Scientist: The target is a fibronectin type III domain-containing protein from Flavobacteriaceae: MRKLFYFMLVGLMLNCSSSNDDDNNSDNNTPIDEETCQTPQALSASVSSNLVTISWYDGNGSDLFNIEYGPLGFTLGNGTTINSSETYKDLIGLPSETTYDFYVRANCGGTETSEWAGPHSFVTD

The starting binder is a 114-residue nanobody: QVQLVETGGGLVQPGGSLRLSCTASGFTFSTNFMTWYRQAPGKQRELVAVIGPNSDYINYTDSVRGRFTISRDNTKNMVYLQMNSLKPEDTAVYYCNVNNKKSWGQGTQVTVSS

Backbone model:
Amino acid sequence: MRKLFYFMLVGLMLNCSSSNDDDNNSDNNTPIDEETCQTPQALSASVSSNLVTISWYDGNGSDLFNIEYGPLGFTLGNGTTINSSETYKDLIGLPSETTYDFYVRANCGGTETSEWAGPHSFVTD
Amino acid sequence: QVQLVETGGGLVQPGGSLRLSCTASGFTFSTNFMTWYRQAPGKQRELVAVIGPNSDYINYTDSVRGRFTISRDNTKNMVYLQMNSLKPEDTAVYYCNVNNKKSWGQGTQVTVSS
């Protein structure tokens, strides 16, 4: 029983460390490398009146993306889920003057998915 | 349907310059990432440069960084590649692409004489 608790704590630390190992966040201008299911990059949101367009770069050429969004600081798994066949998605009818986070991941075929990218925050008009 | 037309290739001496153009249609250009790829004979197609919808994200493969400049004009649905200080290793067919999809144009040949 004590080893299980120790491994759970180390597992959380390894998650933080592994996200820093690939260094995609420290090399924002790094050339695109050859990976089979790359995590989306360059998450962005464009807000105009009651229309929000969220977008991202996909190095895979995927035709399916999973999106999750919610109020600022929501826990992934607890938000609103939607999909897109493009590297963008229009969100219509969100409450005004409200801060949201979104996450996105690529689907690369079969059951293969990337890690989730995000959160990326935006404020509605 | 997606259509991509690359122009501006040619034969050039080492150290020379070329400007490639890509005209895009069949999708909403202004919301999509655009890329340049190249393929030398007997090699796999390789990514050269990426530009985001608002030109706020730009990236290059290491071998062209500082020599090539990607840009776009959303009013004309065009993406460009300014290639300076060309080397024989840059000899390839150059292709533009939208969001790294599998829809390709015919490409434009760039040949840098050694």

With residues numbered sequentially along each chain, rather than by an antibody scheme, where do the two meet?

Colleague: On a patch of target strands and loops. In the binder's CDR1, Phe33 rests against target Ala42, Trp56 and Tyr57, and Thr31 against target Tyr88. CDR2 also touches target Ala42 and Tyr57, while CDR3 makes polar contacts around target Asp58, Ser62 and Thr87. Every structure and binding outcome here comes from computation, not experiment. Each round builds on the best design so far, the incumbent.

Scientist: Do V50I, D56T and Y57N together reduce binding?

Colleague: Yes, they reduce predicted binding, so the starting design stays. In its CDR2, Val50 lies against target Tyr57, Asp56 grazes target Ser44, and the binder's own Tyr57 meets target Ala42. The variant cannot be placed reliably, so its contacts offer no explanation.

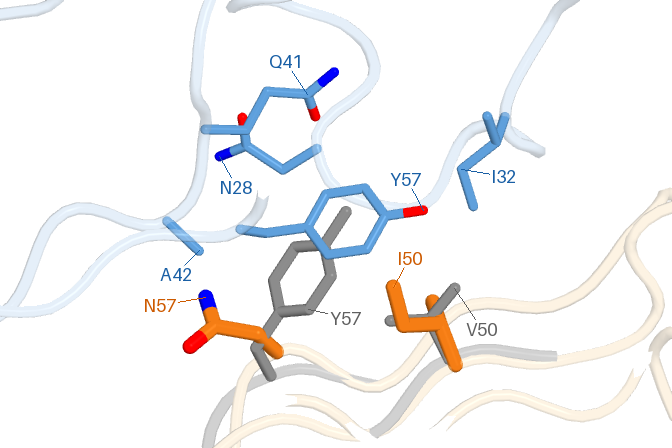
Y57N and V50I near target Ile32, Ala42 and Tyr57, with old side chains gray, new ones orange and target residues blue. In every panel, a dashed line is a polar contact in that particular model; the text counts only contacts that most of the models share.

Scientist: For T31K, what is the direction of any change in binding?

Colleague: Upward: predicted binding improves greatly, and this becomes the incumbent. Thr31 touches only target Tyr88. Lysine keeps that contact, reaches target Thr53 and forms a salt bridge with target Asp90. Its long, positively tipped chain seems well suited to lying along a ring and reaching an acid beyond. The binder also shifts, letting its Asp56 hydrogen-bond to target Ser44.

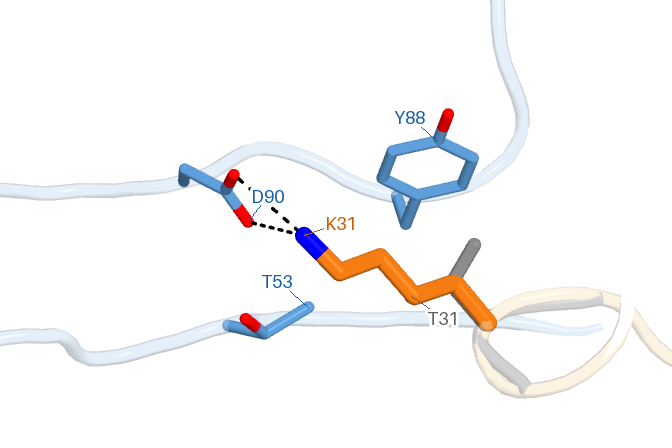
T31K with target Thr53, Tyr88 and Asp90.

Scientist: Is binding diminished in the F33L variant?

Colleague: Yes, sharply diminished in the prediction, and Phe33 stays. Its ring sits against target Ala42, Trp56 and Tyr57, whereas the leucine variant finds no dependable placement. Leucine is also hydrophobic, which suggests that this patch needs a broad, flat ring as well.

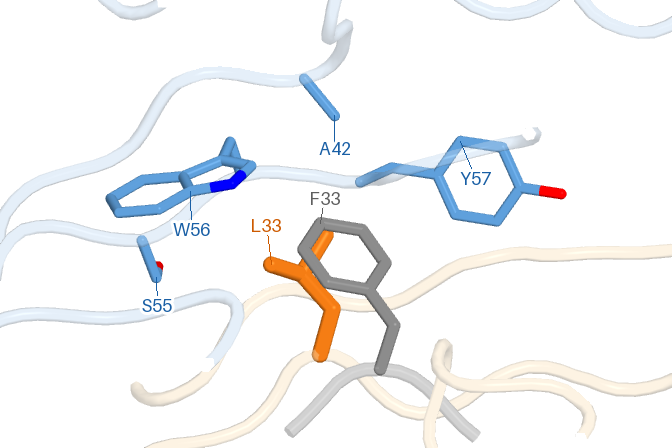
F33L with target Ala42, Ser55, Trp56 and Tyr57.

Scientist: Which direction does binding move with N32R, D56N and N100F?

Colleague: Downward, as modelled, so none is kept. In CDR1, Arg32 replaces asparagine's faint contacts with a salt bridge to target Glu86 and packing against target Tyr88. However, Asn56 loses the hydrogen bond to target Ser44, and in CDR3, Phe100 trades bonds to target Tyr57 and the Asp58 backbone for contact with Gly61. Those polar losses may outweigh the new bridge.

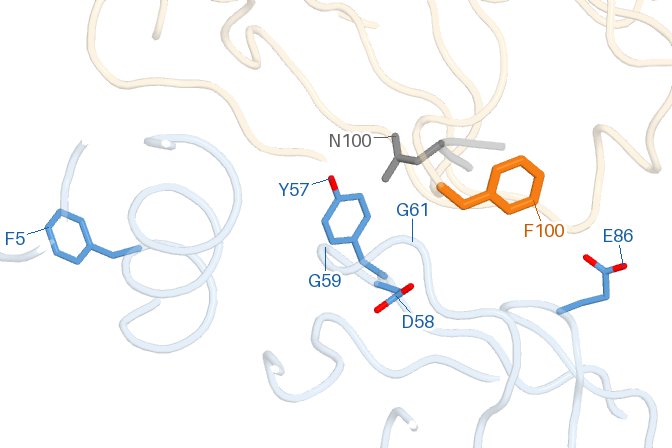
N100F with target Tyr57, Asp58, Gly59 and Gly61.

Scientist: How do T28S, F33A and N59D alter the interaction?

Colleague: The computed interaction is greatly diminished, and the incumbent stands. Binder position 28 skims target Tyr88 either way, but Ala33 holds none of the ring's contacts. The binder moves, its Asp59 meets target Phe5 and Phe7, and its Asn100 loses its hydrogen bonds. Removing the ring is a likely cause, though it is not isolated here.

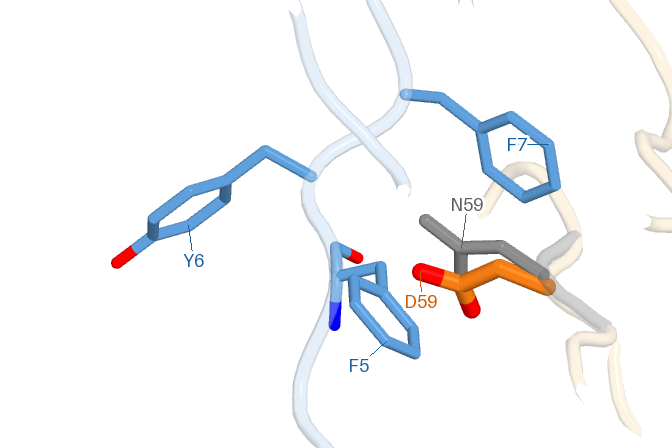
N59D with target Phe5, Tyr6 and Phe7.

Scientist: Does K31N reduce binding?

Colleague: Yes, it is predicted to, so Lys31 remains. Asparagine still touches target Tyr88 but loses Thr53 and the Asp90 salt bridge. Like the original threonine, it is short and neutral, supporting the idea that reach and charge matter here.

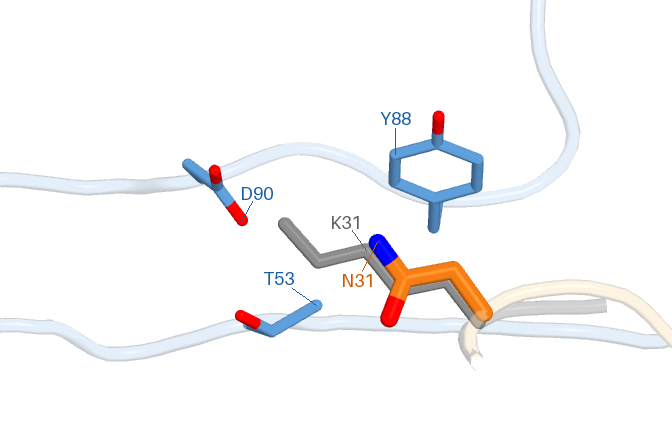
K31N with target Thr53, Tyr88 and Asp90.

Scientist: For N32Y, N54L and D56N, what is the direction of any change?

Colleague: Upward: modelled binding improves, and all three enter the incumbent. Where the asparagines made only glancing contact, Tyr32 hydrogen-bonds to target Glu86 and lies against Tyr88, and CDR2's Leu54 rests on target Ser46. Asn56 gives up the bond to target Ser44. CDR3 also resettles, with Asn99 against target Tyr57 and Asn100 bonding to the side chain of target Asp58. Fuller packing plausibly helps, but no single mutation can take the credit.

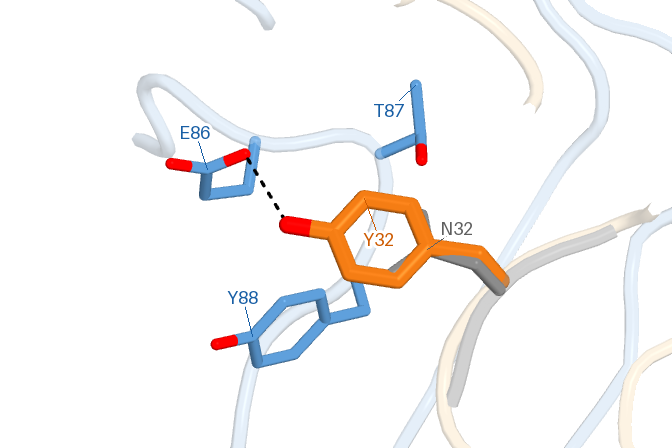
N32Y with target Glu86, Thr87 and Tyr88.

Scientist: Is binding diminished with F33L, P53K and N56R?

Colleague: Yes, predicted binding is much diminished, and they are dropped. The incumbent's Pro53 and Asn56, both in CDR2, only brush the target around Ser44. The variant has no trustworthy pose to compare, but F33L does similar damage alone and could account for this.

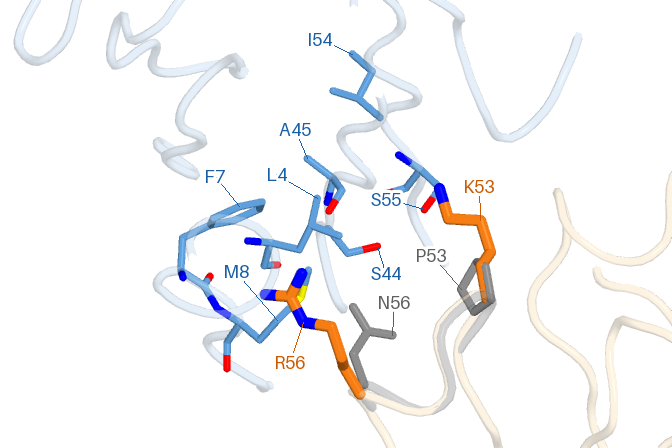
N56R and P53K with target Ser44, Ala45, Ile54 and Ser55.

Scientist: Which way does binding move with F33H, P53I and N100Y?

Colleague: Far downward in the prediction, leaving the incumbent in place. His33 keeps phenylalanine's partners and adds hydrogen bonds to target Ser55 and the Ala42 backbone, while Ile53 gains packing against target Ser46 and Ser55. But Tyr100 moves to target Gly59 and Asn60, abandoning bonds to Asp58 and the Ser62 backbone, and binder Lys101 loses its salt bridge with target Glu86. The local gains apparently cannot repay a disrupted CDR3.

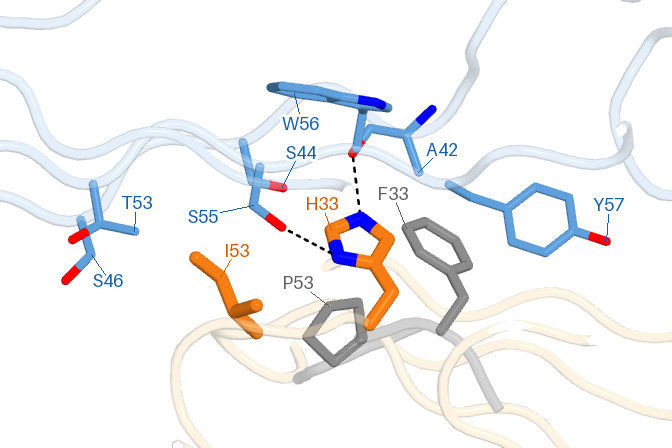
F33H and P53I with target Ala42, Ser46, Ser55, Trp56 and Tyr57.

Scientist: How do Y32V, F33Y and Y57A alter the interaction?

Colleague: It is expected to be much weaker, so none carries forward. Val32 still touches target Tyr88 but has no hydroxyl for Glu86, and binder Ala57 scarcely reaches target Ala42. Tyr33 retains the ring contacts and bonds to the target's Ala42 backbone, while binder Asn100 loses its bond to target Asp58. Any of the three could contribute.

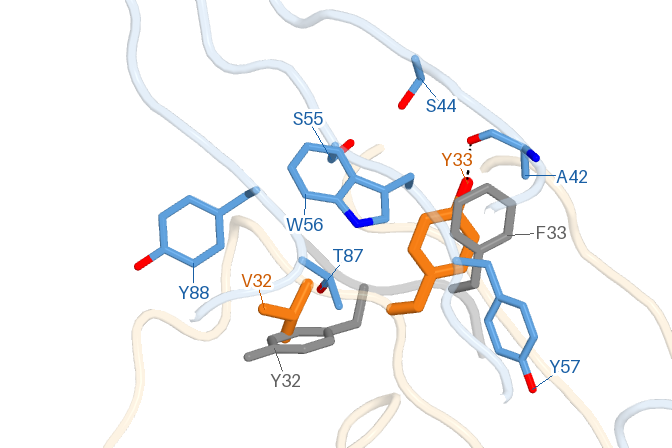
F33Y and Y32V with target Ala42, Trp56, Tyr57 and Tyr88.

Scientist: Do F33G, Y57S and K101R reduce binding?

Colleague: Yes, computed binding drops steeply, and the incumbent holds. The binder loses two rings that lay against target Ala42, and the lysine paired with target Glu86 becomes arginine. No reliable pose emerges. Given the earlier rounds, stripping position 33 of its side chain is the leading suspect.

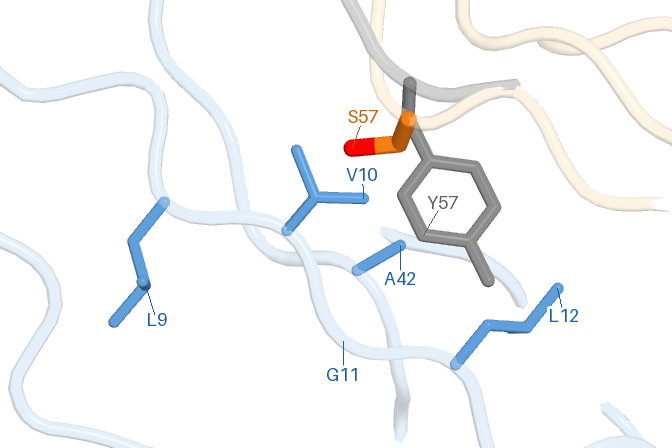
Binder mutation Y57S with target Leu9, Val10, Leu12 and Ala42.

Scientist: For L54Y, what is the direction of any change?

Colleague: There is essentially no predicted change, and Leu54 stays. Both side chains rest on target Ser46. The position seems to have room for a ring without gaining anything from it.

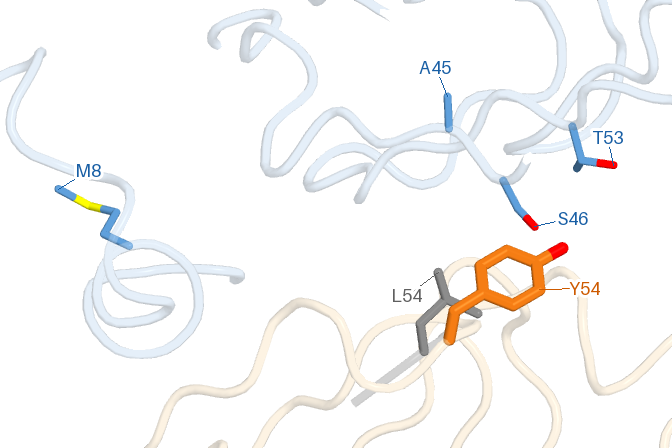
L54Y with target Ala45, Ser46 and Thr53.

Scientist: Is binding diminished in the P53L variant?

Colleague: Yes, severely, as modelled, so Pro53 is retained. Proline only grazes target Ser44 and Ser55. Leucine presses more fully against Ser55, but the binder shifts, pulling Leu54 off target Ser46 and costing Asn100 its packing against target Asp58. Proline's compact, rigid ring may hold CDR2 in a shape that lets other residues fit.

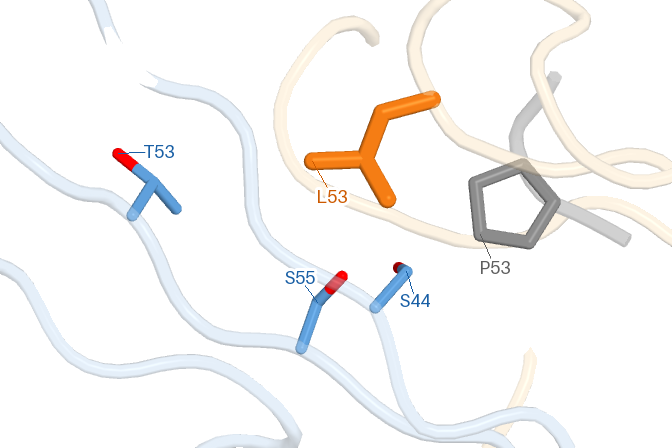
P53L with target Ser44, Thr53 and Ser55.

Scientist: Which direction does binding move with F33Y alone?

Colleague: Steeply downward, by prediction, and Phe33 stays. Tyrosine keeps target Ala42, Trp56 and Tyr57, adds Ser55 and hydrogen-bonds to the Ala42 backbone, so the contacts do not explain the fall. The pose does shift, and perhaps accommodating the hydroxyl costs more than its bond returns.

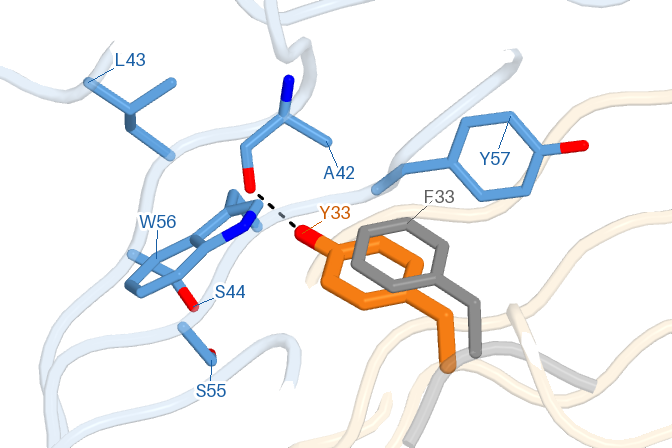
F33Y with target Ala42, Ser55, Trp56 and Tyr57.

Scientist: How does G52N alter the interaction?

Colleague: The predicted interaction is enhanced, and Asn52 joins the incumbent. Glycine at this CDR2 position has no lasting contact, and asparagine only brushes target Ser44, too little to explain the gain. Replacing a flexible glycine might steady the loop as the binder adjusts its position.

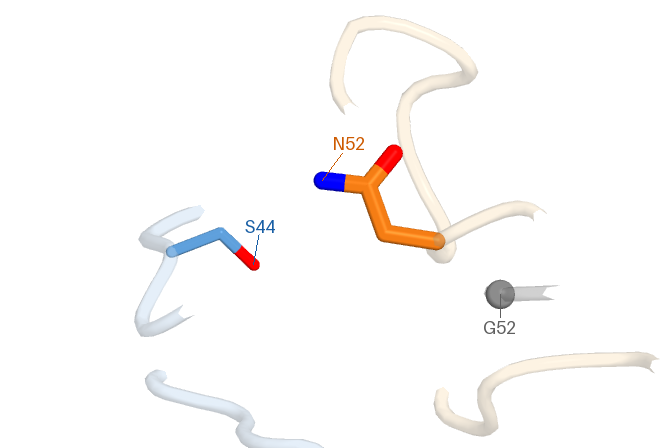
G52N with target Ser44.

Scientist: Does N100T reduce binding?

Colleague: Yes, it reduces modelled binding, so Asn100 remains. Both residues hydrogen-bond to target Asp58 and nestle against Asp58, Gly61 and Thr87. However, threonine bonds to the backbone of target Gly61 instead of Ser62, and the pose moves. Asparagine's longer amide probably spans this loop better.

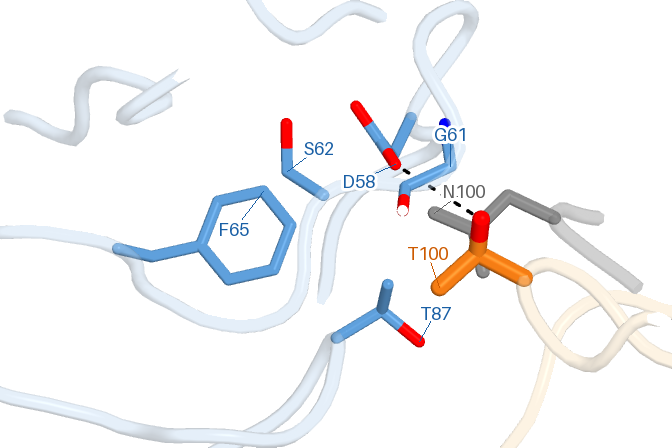
N100T with target Asp58, Gly61, Ser62 and Thr87.

Scientist: For N99H, what is the direction of any change?

Colleague: Downward: predicted binding deteriorates greatly, and Asn99 stays. Histidine preserves this CDR3 residue's contacts with target Tyr57 and Asp58, but the hydrogen bond from its own backbone to target Thr87 disappears. Neighbouring Asn100 also loses its packing against target Asp58. The bulkier ring may push the loop out of position.

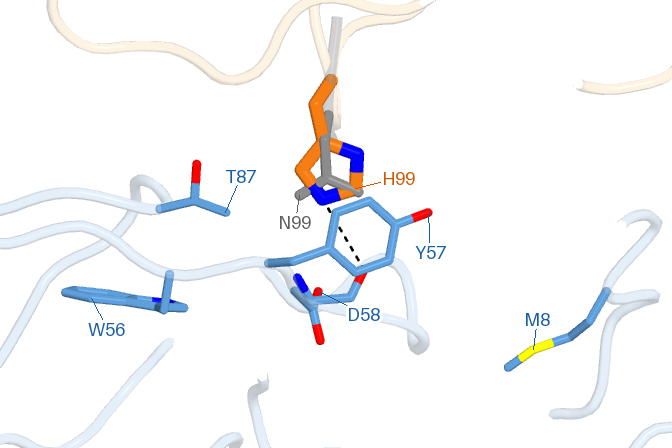
N99H with target Trp56, Tyr57, Asp58 and Thr87.

Scientist: Is binding diminished with Y32K, L54I and N59Y?

Colleague: Yes, computed binding is diminished, and the incumbent is unchanged. Lys32 keeps target Tyr88 and turns the hydrogen bond with Glu86 into a salt bridge. Tyr59 bonds to the backbone of target Leu9, where asparagine had no stable partner. Yet Ile54 only skims target Ala45 and Ser46, and binder Asn99 lets go of target Tyr57 and Asp58. Those losses may dominate, though the mutations cannot be separated.

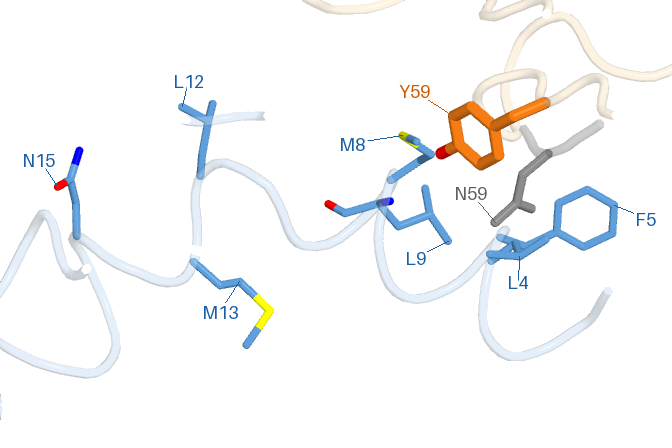
N59Y with target Met8, Leu9, Leu12 and Met13.

Scientist: Which direction does binding move with the binder's Y57N alone?

Colleague: Nowhere; the prediction stays about flat, so the incumbent keeps its tyrosine. Packing against target Ala42 fades to light contact with Ala42 and Phe5, while binder Asn52 gains a hydrogen bond to target Ser44. Either the ring contributes little or the new bond compensates.

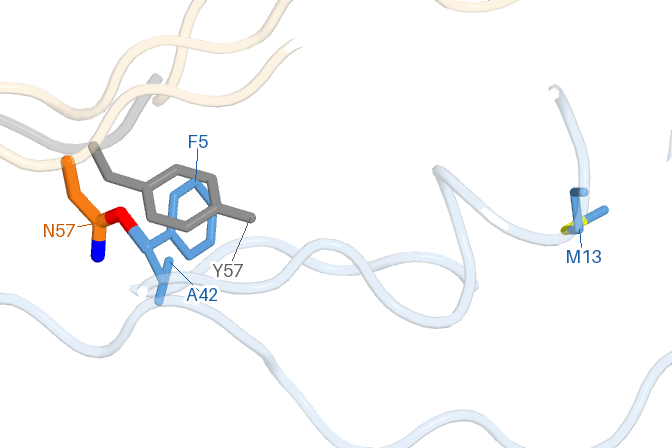
Binder mutation Y57N with target Phe5, Met13 and Ala42.

Scientist: Which design is best overall?

Colleague: The one carrying T31K, N32Y, G52N, N54L and D56N, which is predicted to bind far better than the start, with a confidently modelled interface: QVQLVETGGGLVQPGGSLRLSCTASGFTFSKYFMTWYRQAPGKQRELVAVINPLSNYINYTDSVRGRFTISRDNTKNMVYLQMNSLKPEDTAVYYCNVNNKKSWGQGTQVTVSS

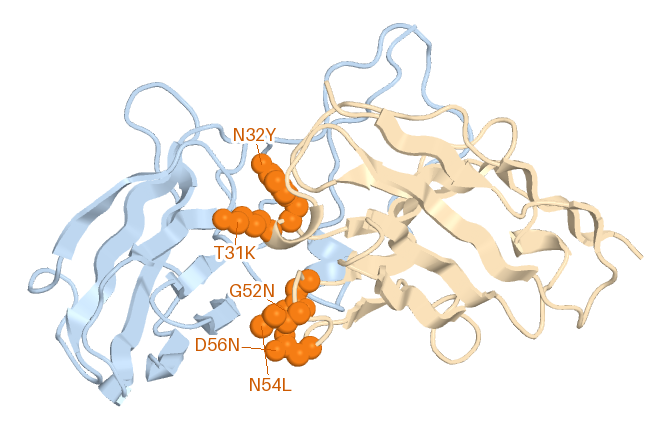
The final complex, with the target pale blue, the binder pale orange and side chains that differ from the start as orange spheres.

Scientist: What does this target want from a binder?

Colleague: In CDR1, the predictions favor phenylalanine at 33, against target Ala42, Ser55, Trp56 and Tyr57, and a long, positive side chain at 31 to reach target Asp90. Tyrosine at 32 fits target Glu86 and Tyr88, although its benefit is never isolated.

In CDR3, they favor asparagines at 99 and 100, bonding around target Asp58, Ser62 and Thr87, with Lys101 paired to target Glu86. In CDR2, they favor Asn52 and Pro53, possibly for loop shape. There is more freedom at binder position 54, which takes leucine or tyrosine, and at 57, which takes tyrosine or asparagine.

They argue against replacing binder Phe33, even with leucine or tyrosine, and against adding bulk at 53, 99 or 100. An extra hydrogen bond or salt bridge is no assurance of better predicted binding, especially when CDR3 loses contacts along the way.